Target, a phage head closure protein from Bacillota: MSKVTFDQVIELVGDVEYIMDDEFNELAIEDKVEVFCNVKSVNRIDFYNAGNVGLKPSLIITMHNFEYNGEKQIIFDGNKFEVLKTYMSGDLIELMVGDKIGT

Starting nanobody (VHH), numbered sequentially along the chain: QVQLVETGGGLVQAGGSLRLSCATSGFIFSRYIMGWYRQAPGKERELVASINNLLVAYYADSVKGRFTISRDNAKNTISLEMNSLKPDDTAVYYCNILRPYGPPLDNWGQGTQVTVSS

Predicted complex (target, then binder):
Amino acid sequence: MSKVTFDQVIELVGDVEYIMDDEFNELAIEDKVEVFCNVKSVNRIDFYNAGNVGLKPSLIITMHNFEYNGEKQIIFDGNKFEVLKTYMSGDLIELMVGDKIGT
Amino acid sequence: QVQLVETGGGLVQAGGSLRLSCATSGFIFSRYIMGWYRQAPGKERELVASINNLLVAYYADSVKGRFTISRDNAKNTISLEMNSLKPDDTAVYYCNILRPYGPPLDNWGQGTQVTVSS
Repeated sequence: MSKVTFDQVIELVGDVEYIMDDEFNELAIEDKVEVFCNVKSVNRIDFYNAGNVGLKPSLIITMHNFEYNGEKQIIFDGNKFEVLKTYMSGDLIELMVGDKIGT
Repeated sequence: QVQLVETGGGLVQAGGSLRLSCATSGFIFSRYIMGWYRQAPGKERELVASINNLLVAYYADSVKGRFTISRDNAKNTISLEMNSLKPDDTAVYYCNILRPYGPPLDNWGQGTQVTVSS
């Protein structure tokens, strides 16, 4: 079992929601949240062996499970990726992320 | 405006229990990881526990097994049940939005004092 180091950073992208404050200003409460993580490229053979036909993952992000809040998009190295699947293992969560192909 | 109001502190004997509550307003509560922090006199503020919207909790080693964090998204509150309290738990306790990377947001409430006598 390989050891995982958390020396990389991604931004978790929350859904944008607008609210009216007491002064009738429209507020966007959500922002991007940076987290420490490990980033690995997806192995094509492992991807097909896992039965993920129809998904085109680029990266696997490993991070602490308590720092993930269900975000559906992340930014890594200036590029936005969609969270396709998650898998919890102990105190960690793996995010399988891919490009928004066709955007 | 973001508001965080801590209640439930007090003076207890070692081995005792307290339950803290944090009422929040001015933001979409379910969008954020929430944490309890504490600060003893002359010390840095430290994270004690956190809970995300998936109900996954984190605890500092010093409180693991004794403290339980919970959240109620319908009431926009978080709570901290503190059992087997020790004099070293004496501090002002604060709730805040947790930022996994970078300094905490500067929207601290007044906190609630917990004092544990030996």

The site spans an acidic patch (target D15 and E17), a strand (V33 to V35), and a short helix with its following loop (N65 to G70). These face the binder's CDR1, CDR3 and CDR2, respectively. All structures and binding effects are model predictions, and experiments might show otherwise. Each variant is compared with its parent, the best design so far.

## Variant 1: S50F

Our model estimates that S50F diminishes binding. Binder S50, in CDR2, only grazes target F66. A phenyl ring may crowd this spot, though the variant has no reliable pose to show it.

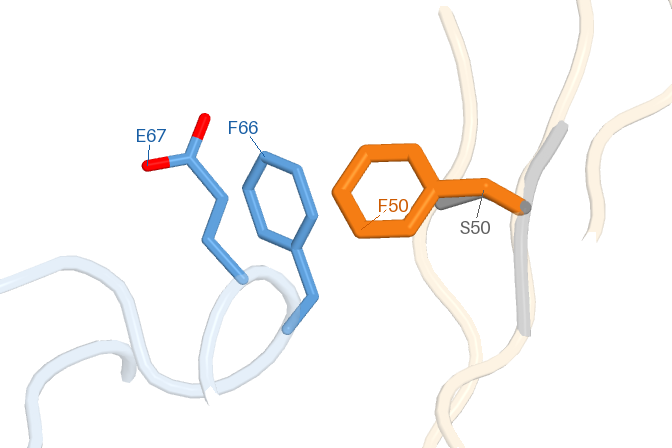
S50F overlaid on the parent's pose near target F66 and E67, with the old side chain gray, the new one orange and target residues blue. These views use one predicted model apiece and draw its polar contacts as dashes; the text counts only contacts that most of the models share.

## Variant 2: G26L, N53D

Predicted binding deteriorates after G26L and N53D, and the pose becomes uncertain. Binder G26 (CDR1) has no stable contact, while the backbone of N53 (CDR2) hydrogen-bonds to target N69. Either lost glycine flexibility or added charge near an acidic surface could be responsible.

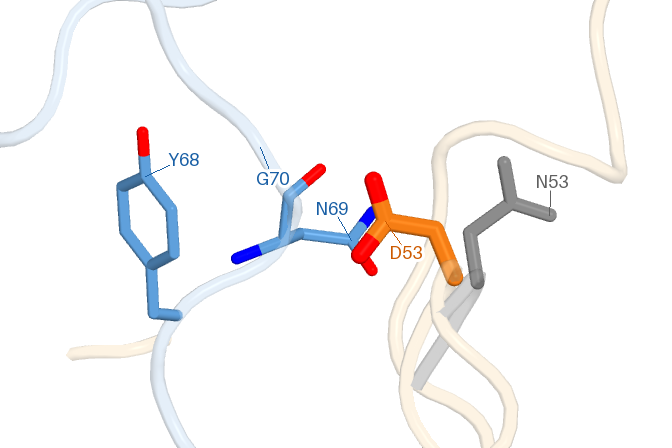
N53D overlaid on the parent's pose near target Y68, N69 and G70.

## Variant 3: N52K

Given N52K, computed binding drops. Binder N52, in CDR2, hydrogen-bonds to the backbone of target N65 and Y68. Lysine is probably too long to replace this compact amide, and no dependable pose emerges.

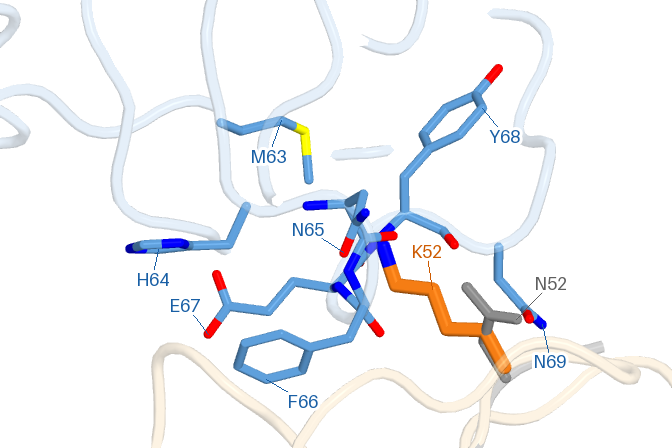
N52K overlaid on the parent's pose beside target M63 to N69.

## Variant 4: S50K, Y58F, Y101H

On this prediction, S50K, Y58F and Y101H together weaken binding. In the parent, CDR2 residues S50 and Y58 border target F66, while Y101 (CDR3) lies against target V9, E34 and F36. The variant's placement is unresolved, and the effects cannot be separated.

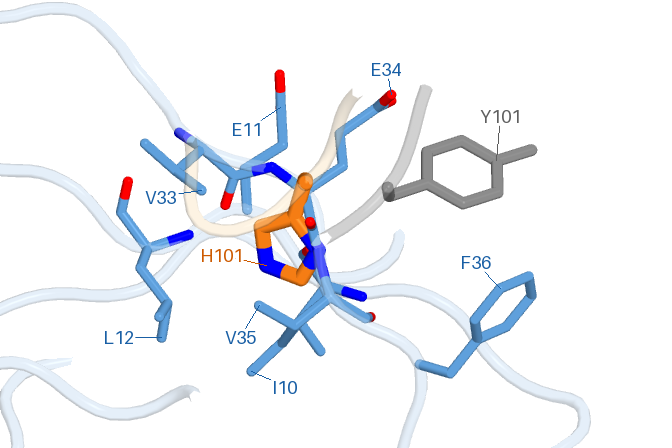
Y101H overlaid on the parent's pose near target V33 to F36.

## Variant 5: P100N

Modelled binding by the P100N variant trails the parent's, with no settled pose. Binder P100, in CDR3, rests on target V33, V35 and E67. Asparagine likely sacrifices both nonpolar packing and loop rigidity.

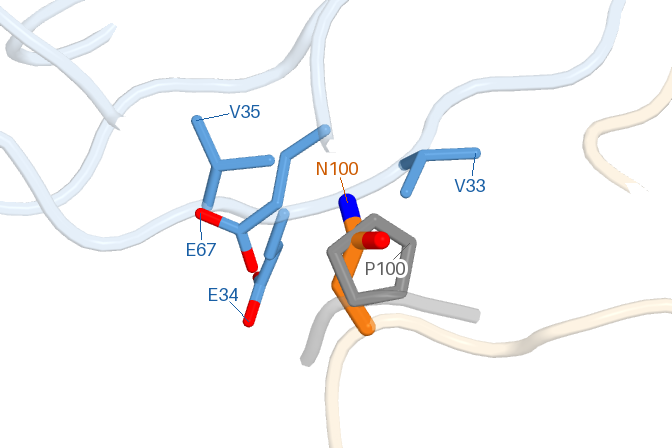
P100N with target V33, E34, V35 and E67.

## Variant 6: R31S, Y32N, L54V

In the calculation, R31S, Y32N and L54V seem to hurt binding. Binder R31 (CDR1) forms salt bridges with target D15 and E17, whereas Y32 (CDR1) and L54 (CDR2) only brush the loop around target N69. Losing the positive charge is a plausible but unisolated cause, and the pose is uncertain.

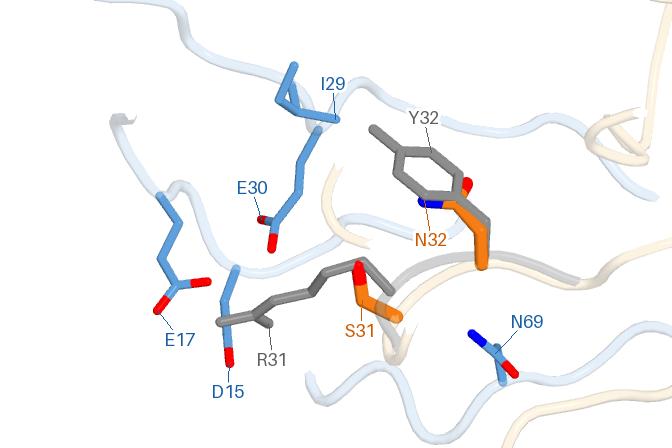
R31S and Y32N overlaid on the parent's pose near target D15, E17 and N69.

## Variant 7: S30A

Our model estimates that S30A leaves binding about the same. Both side chains at this CDR1 position merely skim target N69, so the hydroxyl appears dispensable. The parent is retained.

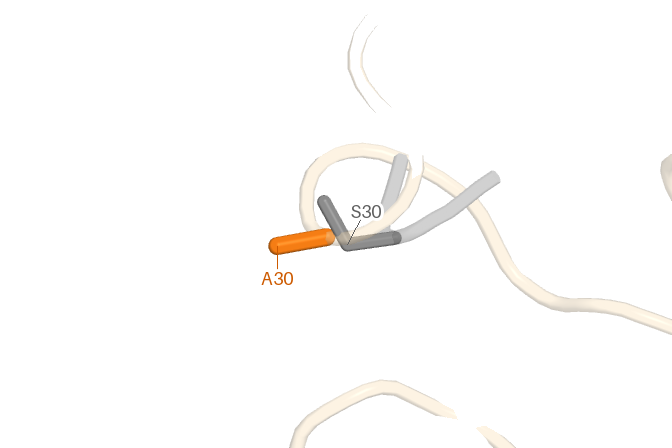
S30A, with no target residue close enough to draw.

## Variant 8: I28F, Y32W, Y58A

After I28F, Y32W and Y58A, predicted binding deteriorates. CDR1 gains bulk where it lightly meets target E17 and N69, and CDR2 loses the ring that covers target F66. Without a credible pose, crowding and lost packing both remain possible.

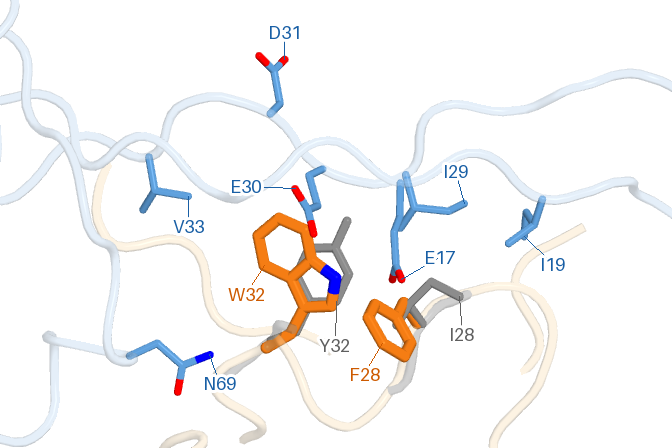
Y32W and I28F overlaid on the parent's pose near target E17, I29 and N69.

## Variant 9: I28T, N53S, V56I

Given I28T, N53S and V56I, computed binding rises, and this variant becomes the parent. Where binder I28 only grazed target E17, T28 hydrogen-bonds to it through both backbone and side chain. Binder S53 keeps the backbone bond to target N69 and adds one from its hydroxyl. The larger I56 extends packing from target N65 and F66 to M88.

Elsewhere, binder Y32 bonds to target E17, and framework V2 packs against target I19 and pairs with the M20 backbone. Binder Y101 loses touch with target V9. This comparison alone cannot apportion the gain.

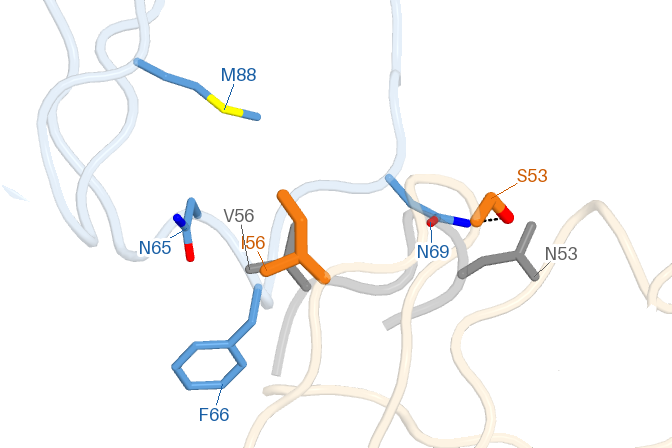
V56I and N53S with target N65, F66, N69 and M88.

## Variant 10: I56F, Y101H

On this prediction, I56F and Y101H make little difference to binding, and neither is kept. Binder F56 still covers target N65, F66 and M88, and H101, like the tyrosine, lies along target E34 to F36. Both positions seem to tolerate some change in shape.

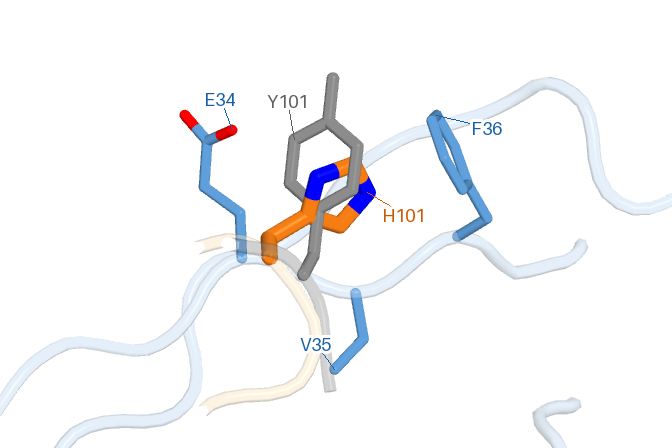
Y101H with target E34, V35 and F36.

## Variant 11: T28N

Modelled binding by the T28N variant falls short of the parent's, and its pose is unreliable. Asparagine is also polar, but may not reproduce the geometry with which the shorter, branched threonine bonds to target E17.

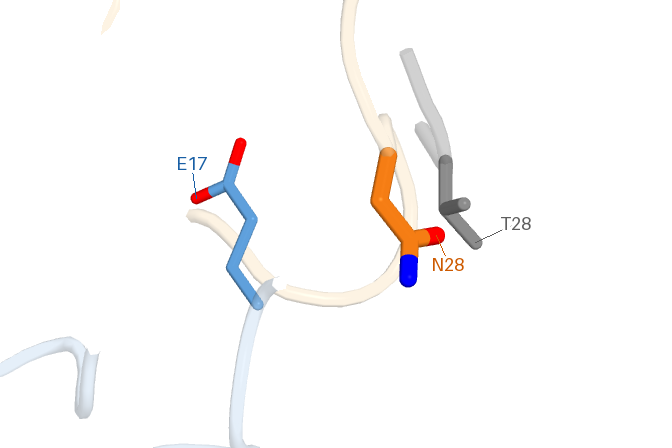
T28N with target E17.

## Variant 12: T28I

In the calculation, the reversion T28I seems to hurt binding. Isoleucine has no hydroxyl and makes only slight contact with target E17. Binder Y32 loses its bond to E17, and binder V2 leaves target I19 and M20, although R31 gains contact with target D15. Threonine thus contributes in its own right, perhaps by positioning the surrounding residues.

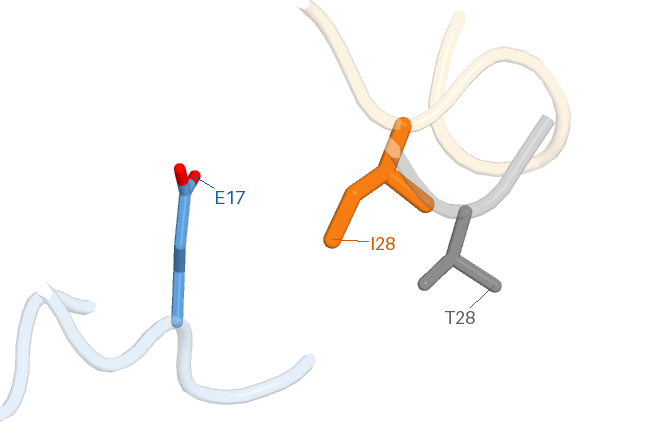
T28I with target E17.

## Variant 13: Y32S

Our model estimates that Y32S diminishes binding, leaving no well-defined pose. Binder Y32 hydrogen-bonds to target E17 and packs against target I29. Serine keeps a hydroxyl but presumably lacks the reach for either role.

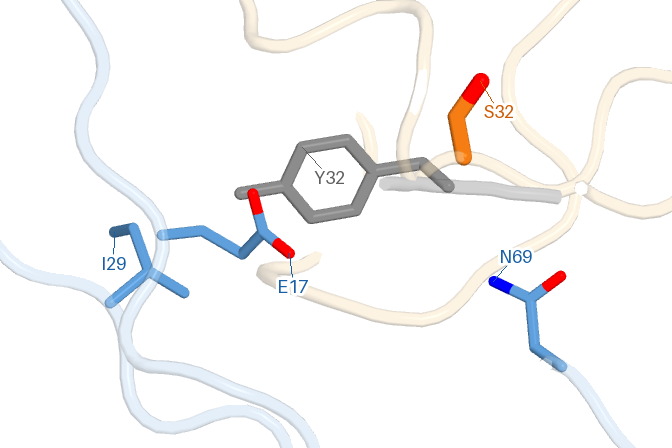
Y32S with target E17, I29 and N69.

## Variant 14: G26Y, Y101D

Predicted binding deteriorates sharply after G26Y and Y101D. A ring replaces the glycine bordering target I19, and a carboxylate replaces the tyrosine beside target E34. Strain in CDR1 or charge repulsion could contribute, but the pose is too uncertain to tell.

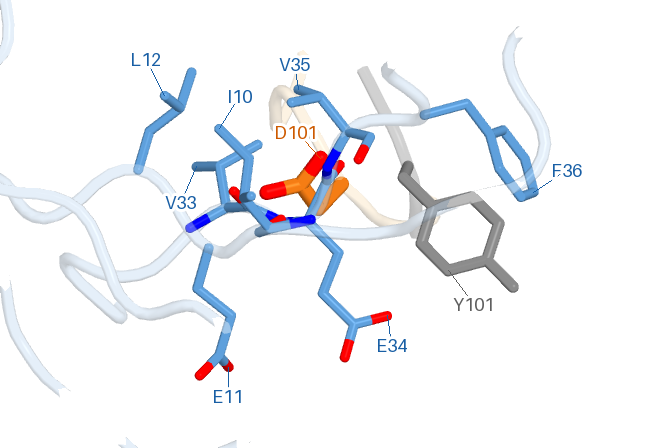
Y101D overlaid on the parent's pose near target V33 to F36.

## Variant 15: F27Q

Given F27Q, computed binding drops steeply, with no trustworthy pose. Binder F27 has only marginal contact with target E17 and I19, which does not explain so large a loss. Its ring may instead support the CDR1 fold.

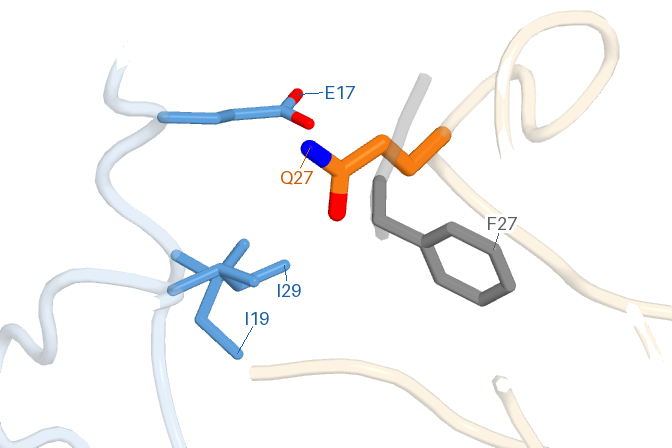
F27Q overlaid on the parent's pose near target E17, I19 and I29.

## Variant 16: I33Y, N107G

On this prediction, I33Y and N107G make binding much weaker. Binder I33 (CDR1) sits against target E67 and N69, while N107 (CDR3) just reaches target D22. Tyrosine may be too large, or glycine may loosen CDR3; the variant cannot be placed reliably.

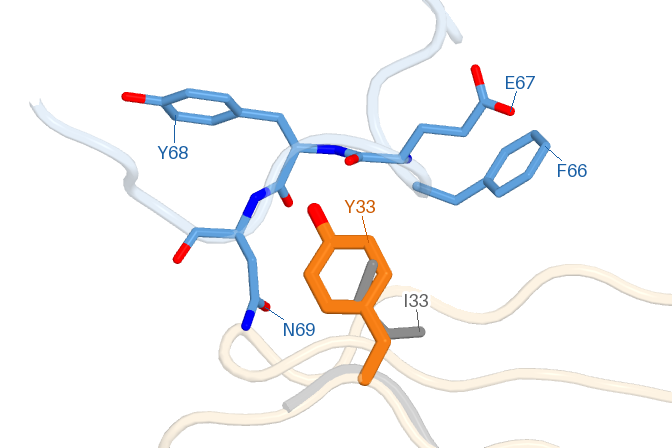
I33Y overlaid on the parent's pose beside target F66 to N69.

## Variant 17: Y101G

Modelled binding by the Y101G variant far surpasses the parent's, and the substitution is carried forward. Packing along target E34 to F36 shrinks to a light touch on E34, but binder R99 gains a hydrogen bond to the backbone of target K32. The ring appears unnecessary, and glycine may let CDR3 settle better against the strand.

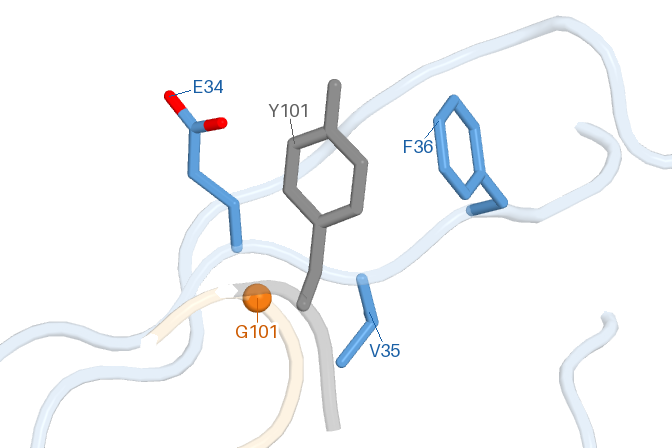
Y101G with target E34, V35 and F36.

## Variant 18: L54F, L98N

In the calculation, L54F and L98N seem to help binding, and both are kept. Binder L54 packs against target Y68, whereas F54 lies over N69 and G70, where exposed backbone may suit a flat ring. Position 98, in CDR3, makes no persistent target contact with either side chain, though an indirect effect is possible.

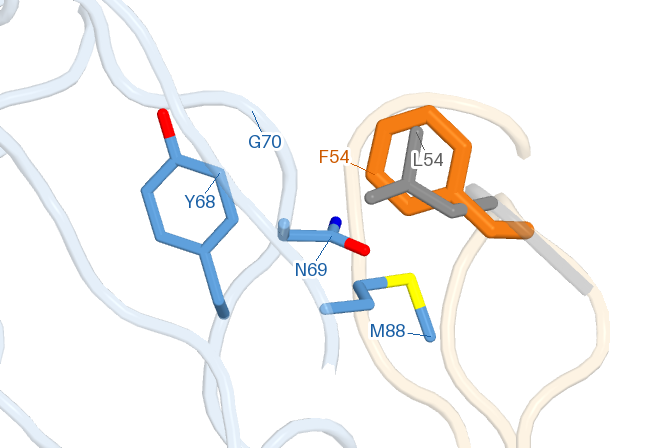
L54F with target Y68, N69, G70 and M88.

## Final design and site preferences

The best design overall carries I28T, N53S, L54F, V56I, L98N and Y101G. It is predicted to bind far better than the starting nanobody, with a confidently modelled interface.

Final sequence: QVQLVETGGGLVQAGGSLRLSCATSGFTFSRYIMGWYRQAPGKERELVASINSFLIAYYADSVKGRFTISRDNAKNTISLEMNSLKPDDTAVYYCNINRPGGPPLDNWGQGTQVTVSS

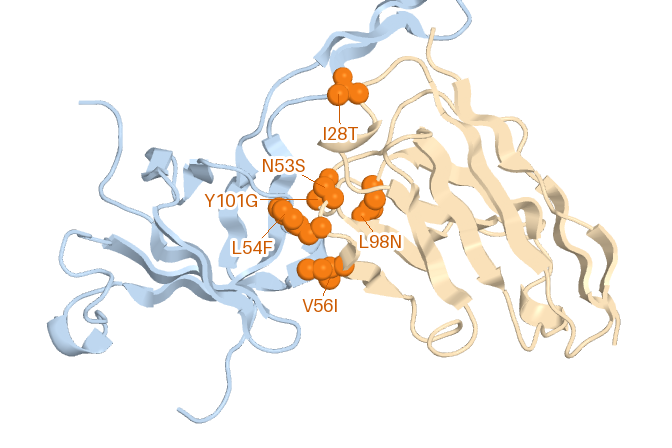
The final complex, with the target pale blue, the binder pale orange and side chains that differ from the start as orange spheres.

The predictions favor surrounding target E17 with hydrogen-bond donors and positive charge, supplied by binder T28, Y32 and R31. At the target's N65 to G70 segment, they favor compact polar residues at binder 52 and 53, flanked by hydrophobic or aromatic side chains at 33, 54, 56 and 58. Along the target's V33 strand, they favor proline at binder 100 and glycine at 101. In the final model, G101 pairs with the backbone of target E34, and binder R99 reaches that of target E30 and K32. Binder V2 and L105 cover target I19.

The predictions disfavor bulk at binder 50, lysine at 52, serine at 32, and replacing F27, T28 or P100 with the residues tried. Added acidic residues and large side chains at 26 or 33 also warrant caution, although these appear only alongside other substitutions.